# Fitting a minibinder to the surface of EngB

On the bacterial protein EngB, a probable GTP-binding protein, the N-terminal segment lies near the C-terminal helix and a few loops. Together they form a surface of hydrophobic side chains, exposed backbone and scattered charges. An 86-residue helical minibinder covered this surface, and each variant of it was compared with the baseline, the best design up to that point. All structures, and every verdict on whether a mutation helped, hurt or left binding alone, came from computation rather than measurement.

Target sequence: MPAFVIPSAEFVLSAPNVALAPKRALSEIAFAGRSNVGKSSLINSLLNRKQLALTSRTPGKTQLLNYFLIGDGLCYFVDLPGYGYARASGSTLREWGRSIEEYLQRSSRLMLVVLILDIRRGLTPLDEQMIDALSFYRRMWLAILTKTDKLTTQARNESLNSLSGLLVSRGARAVLPYSAQNHFGRDAVWENLLETLRPNR

Starting binder: MSLEEELLELVEDPRDREKVREFFRKNPKLFEELFDKARTGKLTREEYRRLISLFREFLRSLFKGDEEKVDEGMKRVLVYVYSQAR

Predicted structure:
């Protein structure tokens, strides 16, 4: 009985690197963010699903690219490993960085990176590193400021205004507020995703 | 830009272009009803699957099984359909 507004979605595969991406060549939208920023909840909210994208708490389990087929051919959503979730060793960060960096460098079908930030935290040093990588590899990206339900309306608007100026100056195509809890912001995100997917003229 | 025009951009051969025009001409009430339902959020999941199947079958016939062209056409169809609700 659900209305059609939200595209269907299904899990396709997990890949350790781009060479093992799905054979069907579709446009990709990738989701990036610090571990525990709420990326899985946001993906599930966008797709109106409860547990399609899963949160992993086990080190190493978050090293895979998770591909979801959207709308039976609209695009893939690519759930990148969360960054910054590490044991007390630098080797975990290095391995994470290579997987994400290789994807950003080599994915020929990547159209947009959706960078997810907690509106209460703003930019962390690791988020700054991600933004630097996006700029270096010349990837189009937008930011979603999640967990807006945790702030009063006034605090949300002030944080949104402040962070938007900063993020746009760093190259973001858009900065959008979001709450996975009540789906605030979902339509605006979809509008931006669909605009990105439109053929260039 | 109409969906017909979007698909015509993928086709150069005049005979194949006429097939696109005929496809839309042959199903005018179906498309009018389905796109209105998509725009107003009233399209059922079954109706959506039927719409997608209809376009996929047509595009496969049009492009003679060239799956890359079929996928490009389907992308344009899906972007158009999902954009109607915005």
């Amino acid at each position: 009985m659900p209305a059609f507004v939200i595209p269907s979605a299904e899990f396709v595969l997990s890949a350790p690197n781009v060479a093992l991406a799905p054979k069907r060549a579709l446009s990709e939208i990738a989701f990036a963010g610090r571990s525990n920023v709420g990326k899985s909840s946001l993906i599930n909210s966008l797709l109106n699903r409860k547990q399609l994208a899963l949160t992993s708490r086990t080190p190493g389990k978050t090293q895979l690219l998770n591909y979801f087929l959207i709308g039976d051919g609209l695009c893939y959503f690519v759930d990148l490993p969360g960054y910054g979730y590490a044991r007390a060793s630098g080797s975990t960060l290095r391995e994470w960085g290579r997987s994400i960096e290789e994807y950003l460098q080599r994915s020929s079908r990547l159209m947009l990176v959706v960078l997810i930030l907690d509106i209460r935290r703003g930019l962390t040093p690791l988020d700054e590193q991600m933004i630097d990588a996006l700029s270096f590899y010349r990837r189009m990206w937008l930011a979603i400021l999640t967990k807006t339900d945790k702030l009063t309306t006034q605090a949300r608007n002030e944080s949104l205004n402040s962070l938007s100026g900063l993020l746009v100056s760093r190259g973001a195509r858009a900065v959008l507020p979001y709450s996975a809890q009540n789906h605030f912001g979902r339509d605006a995100v979809w509008e931006n995703l669909l605009e990105t997917l439109r053929p260039n003229r | 830009m109409s969906l017909e025009e979007e698909l015509l951009e993928l086709v150069e051969d005049p005979r194949d272009r006429e097939k696109v025009r005929e496809f839309f001409r042959k199903n005018p009430k179906l498309f009018e009803e389905l796109f209105d339902k998509a725009r107003t959020g009233k399209l059922t999941r079954e109706e959506y699957r039927r719409l997608i199947s209809l376009f996929r079958e047509f595009l496969r016939s049009l492009f003679k099984g060239d799956e890359e062209k079929v996928d490009e056409g389907m992308k344009r169809v899906l972007v158009y359909v999902y954009s109607q609700a915005r």

The binder's fifth helix supplied much of the starting interface. Its Leu78, Val79, Val81 and Tyr82 lay against a patch that included the target's Phe4, Leu74, Leu194 and Leu197, while its Asp71 formed a salt bridge with the target's Arg24.

## F24W

F24W was predicted to be beneficial for binding, relative to the starting design. Neither phenylalanine nor the larger tryptophan kept any contact with the target from this site in the binder's second helix, so the effect was presumably indirect. Elsewhere, binder Tyr82 traded target Leu74 for Val5, which binder Ala85 also reached. The mutation was carried forward.

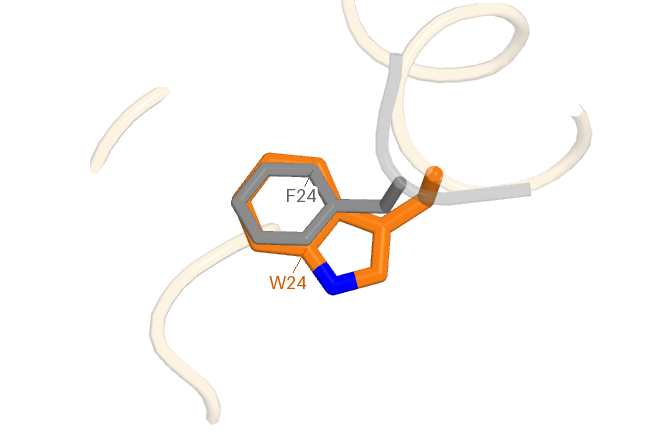
F24W, with the old side chain in gray and the new one in orange; target residues, otherwise blue, are too distant to appear. Dashes in these pictures mark polar contacts in a single prediction; the text follows the consensus of the predictions, so the two can differ.

## K75R

Predicted binding after K75R was weaker. In the binder's fifth helix, Lys75 had hydrogen-bonded to target Ser27, whereas arginine bonded to the backbone of target Leu197. This swap of partners, with the charge unchanged, did not clearly explain the decline. The baseline kept its lysine.

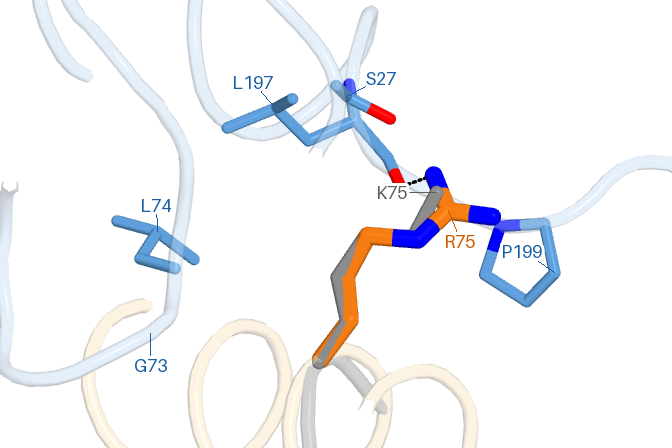
K75R among target residues Ser27, Leu74, Leu197 and Pro199.

## K37E + G41Y + R76E

The K37E + G41Y + R76E variant bound far worse in the model and was dropped. Binder position 37 stayed off the interface, and loop position 41 only grazed target Pro2 and Phe4 with either residue. Binder Glu76 rested on target Pro199, as arginine had. A carboxylate may be a poor neighbor for that nonpolar ring, though replacing a flexible loop glycine could also have contributed.

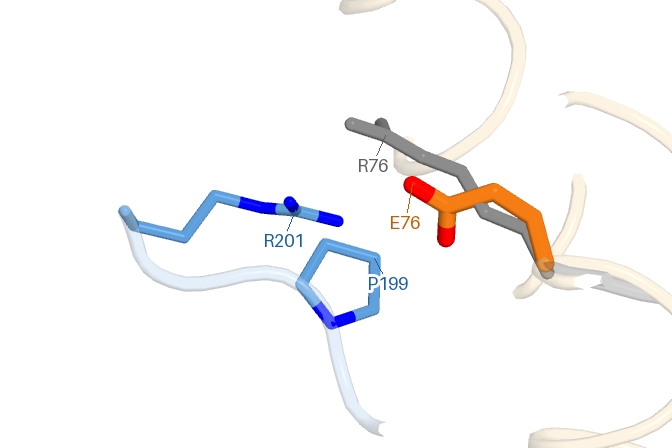
R76E beside target residues Pro199 and Arg201.

## L78H

L78H was computed to be detrimental to binding and was not kept. Like leucine, the binder's new histidine lay against target Gly73 and Leu74, and it added a hydrogen bond to the backbone of target Gly71. However, binder Arg56 lost its bond to target Asp72. The site probably suits a nonpolar side chain better, even when a polar one finds a partner.

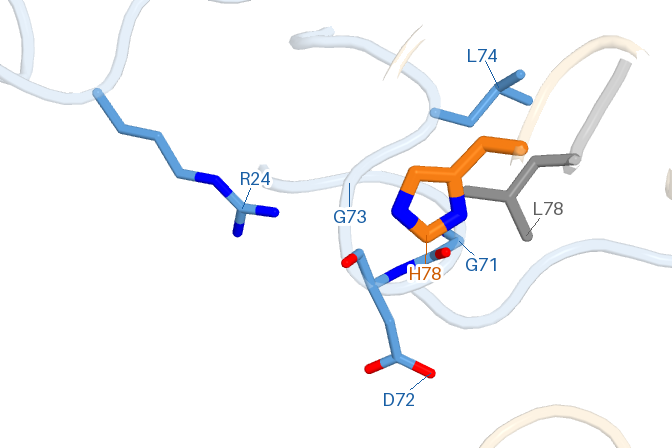
L78H with target residues Arg24 and Gly71 through Leu74.

## R76Y

Binding after R76Y was predicted to be stronger. Binder position 76 still touched target Pro199, now with an aromatic ring. Such rings often stack well on proline, which could explain a gain that came even as binder Ala85 lost contact with target Val5. Tyr76 joined Trp24 in the baseline.

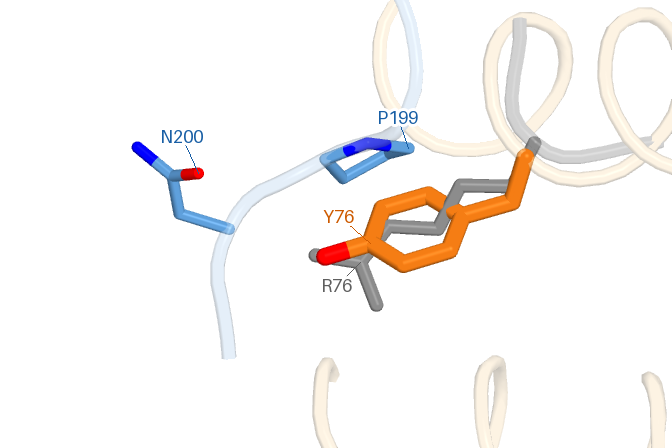
R76Y next to target residues Pro199 and Asn200.

## K42E + D71P + R86N

The K42E + D71P + R86N variant was predicted to bind far worse and was discarded. It could not be placed reliably on the target, so its contacts were unknown. In the baseline, binder Asp71 and Arg86 had formed salt bridges with target Arg24 and Asp187, respectively, while binder Lys42 only brushed target Ala3. Removing both bridging charges and putting proline inside a helix were plausible causes.

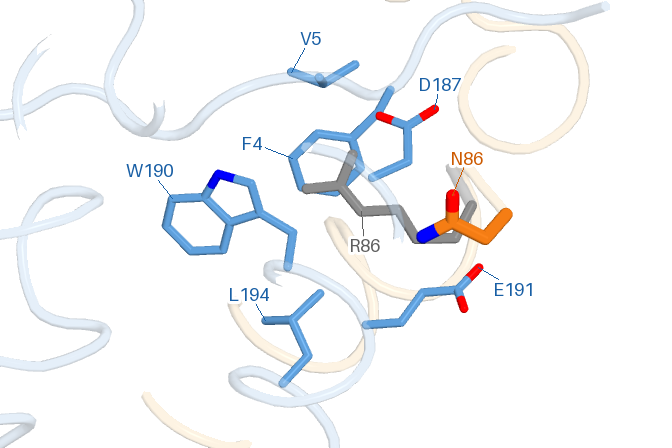
R86N with target residues Val5, Asp187, Trp190 and Glu191.

## K75R + Y80E + R86L

Relative to the baseline, K75R + Y80E + R86L was predicted to benefit binding. Binder Glu80 formed a salt bridge with target Arg198, where tyrosine had made no lasting contact. At the binder's tip, Leu86 gave up arginine's bonds to target Val5 and Asp187, but kept the packing against Trp190 and Glu191 and extended it to Leu194. Binder Arg75 contacted target Ser27 and Leu197, just as lysine did in this baseline.

The new charge pair and the wider hydrophobic contact were both reasonable explanations, although neither was tested alone. All three mutations were carried forward.

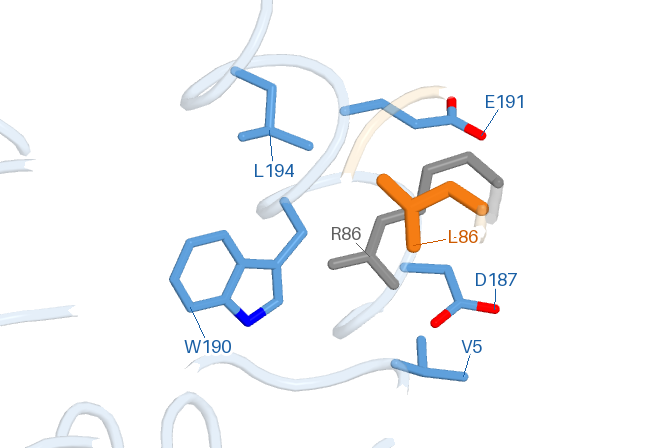
R86L near target residues Asp187, Trp190, Glu191 and Leu194.

## E9W + G41R + Y76D

Modelled binding after E9W + G41R + Y76D was far weaker, so the baseline stood. Binder positions 9 and 41 lost their faint contacts, and Asp76 put a carboxylate against target Pro199 in place of an aromatic ring. Binder Leu43 and Tyr48 also came away from target Phe4. An acid at position 76 was again a suspect, though again not an isolated one.

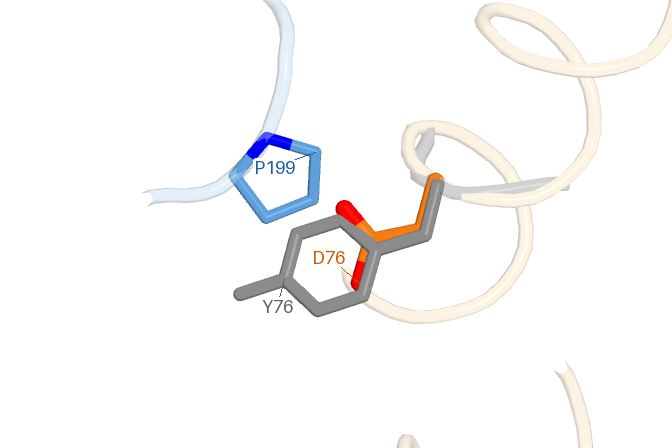
Y76D beside target residue Pro199.

## E6Y + E9A + V81E

The E6Y + E9A + V81E variant was expected to bind far worse and was set aside. No dependable bound arrangement emerged. Beforehand, binder Glu6 had rested on target Pro199, binder Glu9 had skimmed target Arg201, and binder Val81 had sat against target Phe4. Placing a charge beside that phenyl ring may have been the most costly change.

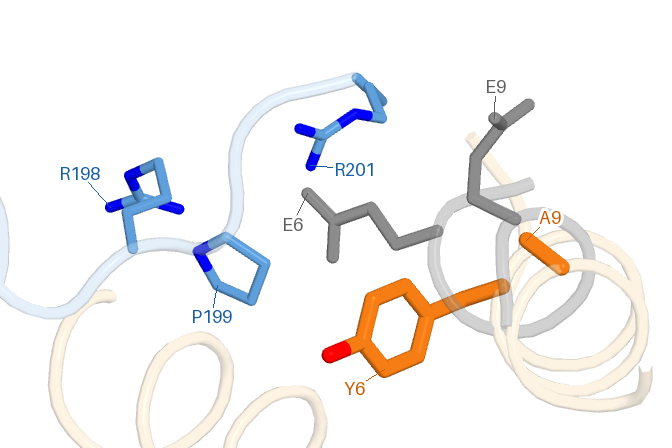
E6Y and E9A with target residues Arg198, Pro199 and Arg201.

## R56N + R75K + L86A

R56N + R75K + L86A was predicted to be strongly detrimental and was not adopted. Each shorter binder side chain gave something up. Asn56 no longer reached the backbone of target Asp72, Lys75 kept target Ser27 but lost Leu197, and Ala86 merely grazed target Leu194. Binder Leu43 and Tyr48 also left target Phe4, so several losses may have added up.

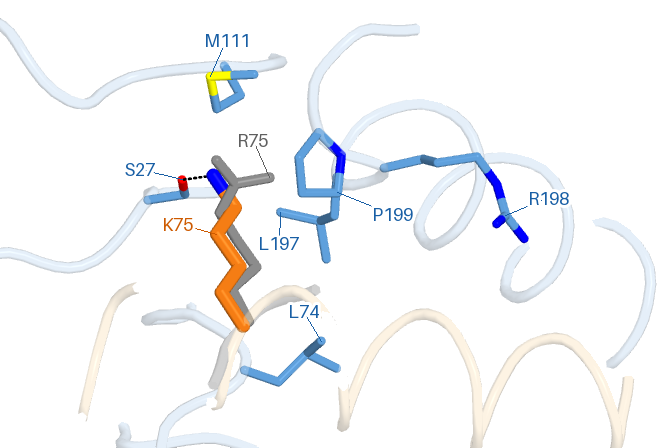
R75K among target residues Ser27, Leu74 and Leu197.

## E9I + E80H + L86A

Computed binding after E9I + E80H + L86A was weaker, leaving the baseline in place. Binder position 9 remained marginal, but His80 lost the salt bridge to target Arg198, and binder Ala86 lost leucine's packing on target Trp190, Glu191 and Leu194. Either loss could have loosened the hold on the target's C-terminal region.

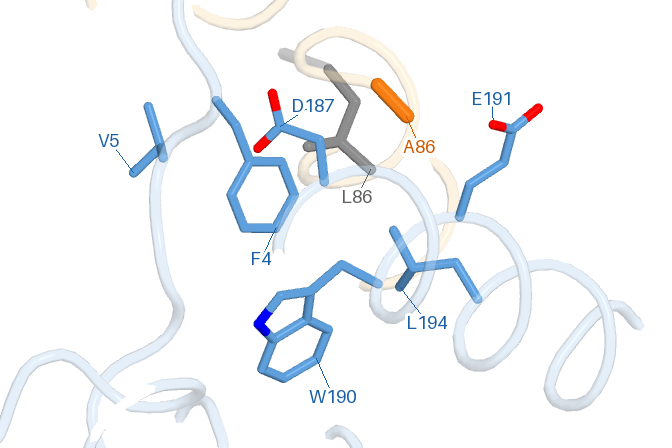
L86A near target residues Trp190, Glu191 and Leu194.

## S83T

The S83T variant bound about as well as the baseline in the model. Serine and threonine both carry a hydroxyl, and both hydrogen-bonded from the binder's fifth helix to target Arg198. The extra methyl group seemed to be tolerated without adding much, and serine stayed.

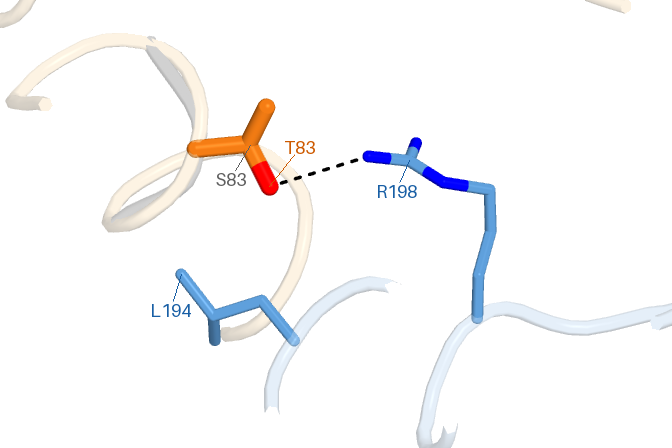
S83T with target residues Leu194 and Arg198.

## P28E + R75K + Q84E

P28E + R75K + Q84E was predicted to be neutral for binding and was not carried forward. Binder positions 28 and 84 had no persistent target contact before or after. Binder Lys75 reproduced arginine's contacts with target Ser27 and Leu197, suggesting that either basic residue could serve in this setting.

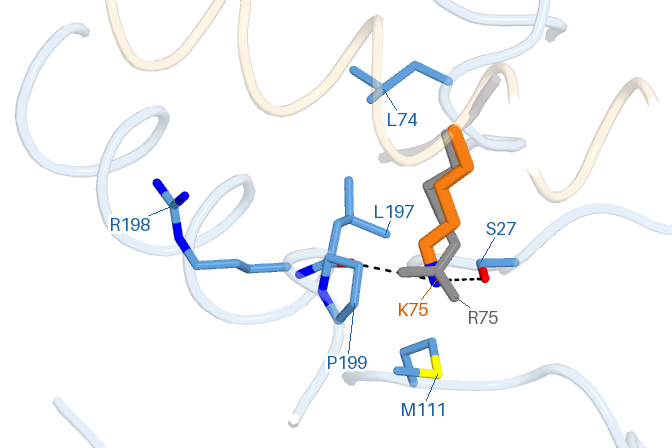
R75K beside target residues Ser27, Leu197 and Pro199.

## L78K

Binding after L78K was expected to be weaker, and leucine was retained. The binder's lysine still touched target Leu74 and bonded to the backbone of Gly71 and Asp72. Meanwhile, binder Arg56 lost its own bond to that loop, and binder Leu43 and Tyr48 left target Phe4. As with histidine, new hydrogen bonds apparently did not make up for disturbing a nonpolar fit.

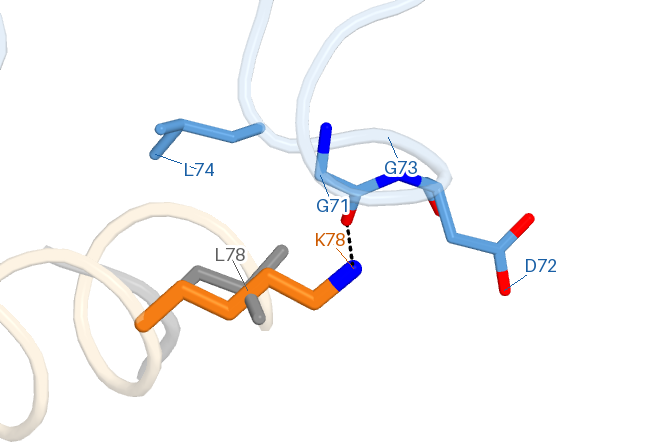
L78K alongside target residues Gly71 through Leu74.

## E9H

The E9H variant was predicted to bind about equally well. Glu9, in the binder's first helix, had only a glancing contact with target Arg201, and histidine had no stable partner. There was probably little to lose here, and the baseline was unchanged.

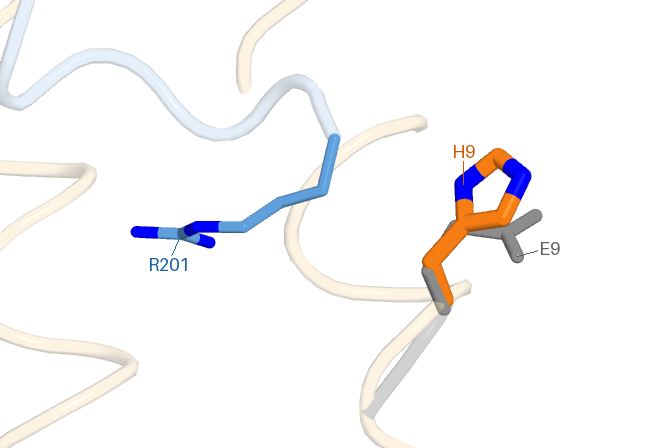
E9H with target residue Arg201.

## Y48F + R75K + L86R

Y48F + R75K + L86R was modelled as detrimental to binding and was dropped. Binder Phe48 stayed against target Phe4 but lacked the hydroxyl to bond with target Asp72. Binder Lys75 traded target Leu197 for Pro199. Binder Arg86 gained a salt bridge to target Asp187 while surrendering leucine's packing on Trp190, Glu191 and Leu194. The bridge seemingly could not offset the combined losses.

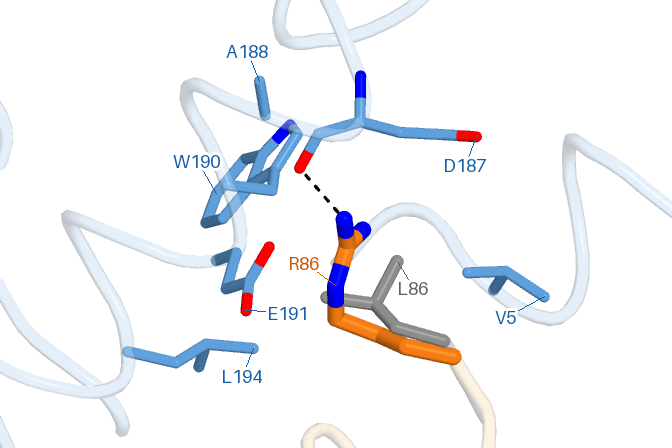
L86R near target residues Asp187, Trp190, Glu191 and Leu194.

## R75I

Predicted binding after R75I was about the same. The binder's isoleucine could not make arginine's hydrogen bonds to target Ser27 and Leu197, and instead nestled against target Leu74 and Pro199. Nonpolar packing may have compensated, or those bonds may have been worth little. Arginine stayed in the baseline.

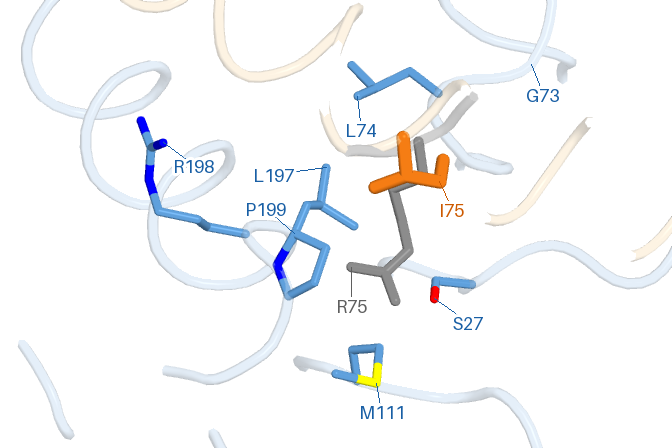
R75I among target residues Ser27, Leu74, Leu197 and Pro199.

## E6Q + L43Y + V79T

The E6Q + L43Y + V79T variant was computed to bind worse and was not kept. Binder Gln6 preserved the contact with target Pro199, while the more polar Thr79 shifted from target Leu197 to Leu194. Binder Tyr43 lost leucine's contact with target Phe4, and binder Tyr48 and Val81 left that ring too. Uncovering it may have outweighed the new contacts that binder Tyr82 made with target Ile6 and Gly71.

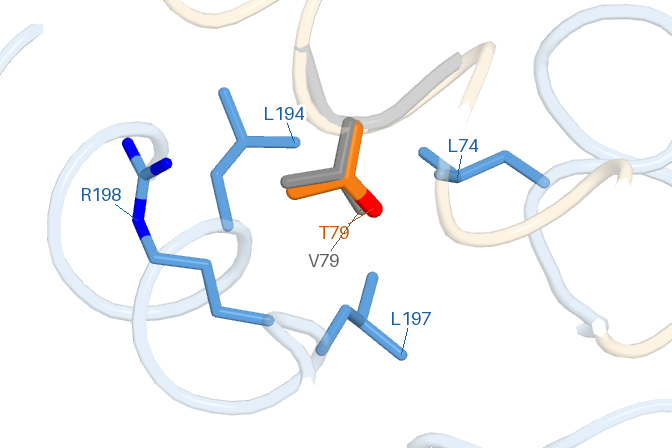
V79T with target residues Leu74, Leu194, Leu197 and Arg198.

## The resulting design

The best design overall carried F24W + K75R + R76Y + Y80E + R86L. It was predicted to bind far better than the starting design, and its interface was modelled with confidence.

Final binder: MSLEEELLELVEDPRDREKVREFWRKNPKLFEELFDKARTGKLTREEYRRLISLFREFLRSLFKGDEEKVDEGMRYVLVEVYSQAL

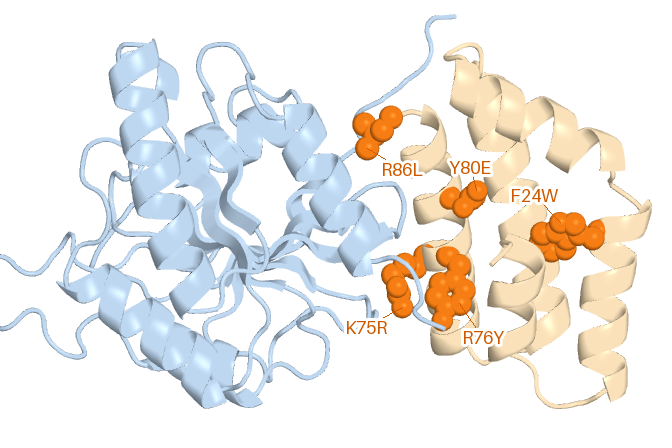
The whole complex, with the target in pale blue, the binder in pale orange and the side chains that differ from the start as orange spheres.

## What EngB wants from a binder

The predictions favored a helix with a hydrophobic face: binder Leu78 on target Gly73 and Leu74, Val79 on target Leu197, and Tyr82 among target Phe4, Pro7 and Leu194. Binder Leu43, Tyr48 and Val81 helped cover the same Phe4. Tyrosine was preferred to arginine at binder position 76, against target Pro199. Leucine at binder position 86 appeared to suit target Trp190 and Leu194, although that evidence came only from combined mutations.

Around this core, the favored design paired binder Asp71 with target Arg24, binder Glu80 and Ser83 with target Arg198, and binder Tyr48 and Arg56 with target Asp72. In that design, binder position 75 accepted either a basic or a nonpolar side chain. Away from the interface, the predictions preferred tryptophan at binder position 24, for reasons the contacts left unclear.

The predictions argued against polar or charged residues at binder position 78, even ones that added hydrogen bonds. More tentatively, because these changes came in groups, they disfavored acids at binder positions 76 and 81, proline within the fifth helix, alanine at position 86, and changes that pulled the binder away from target Phe4.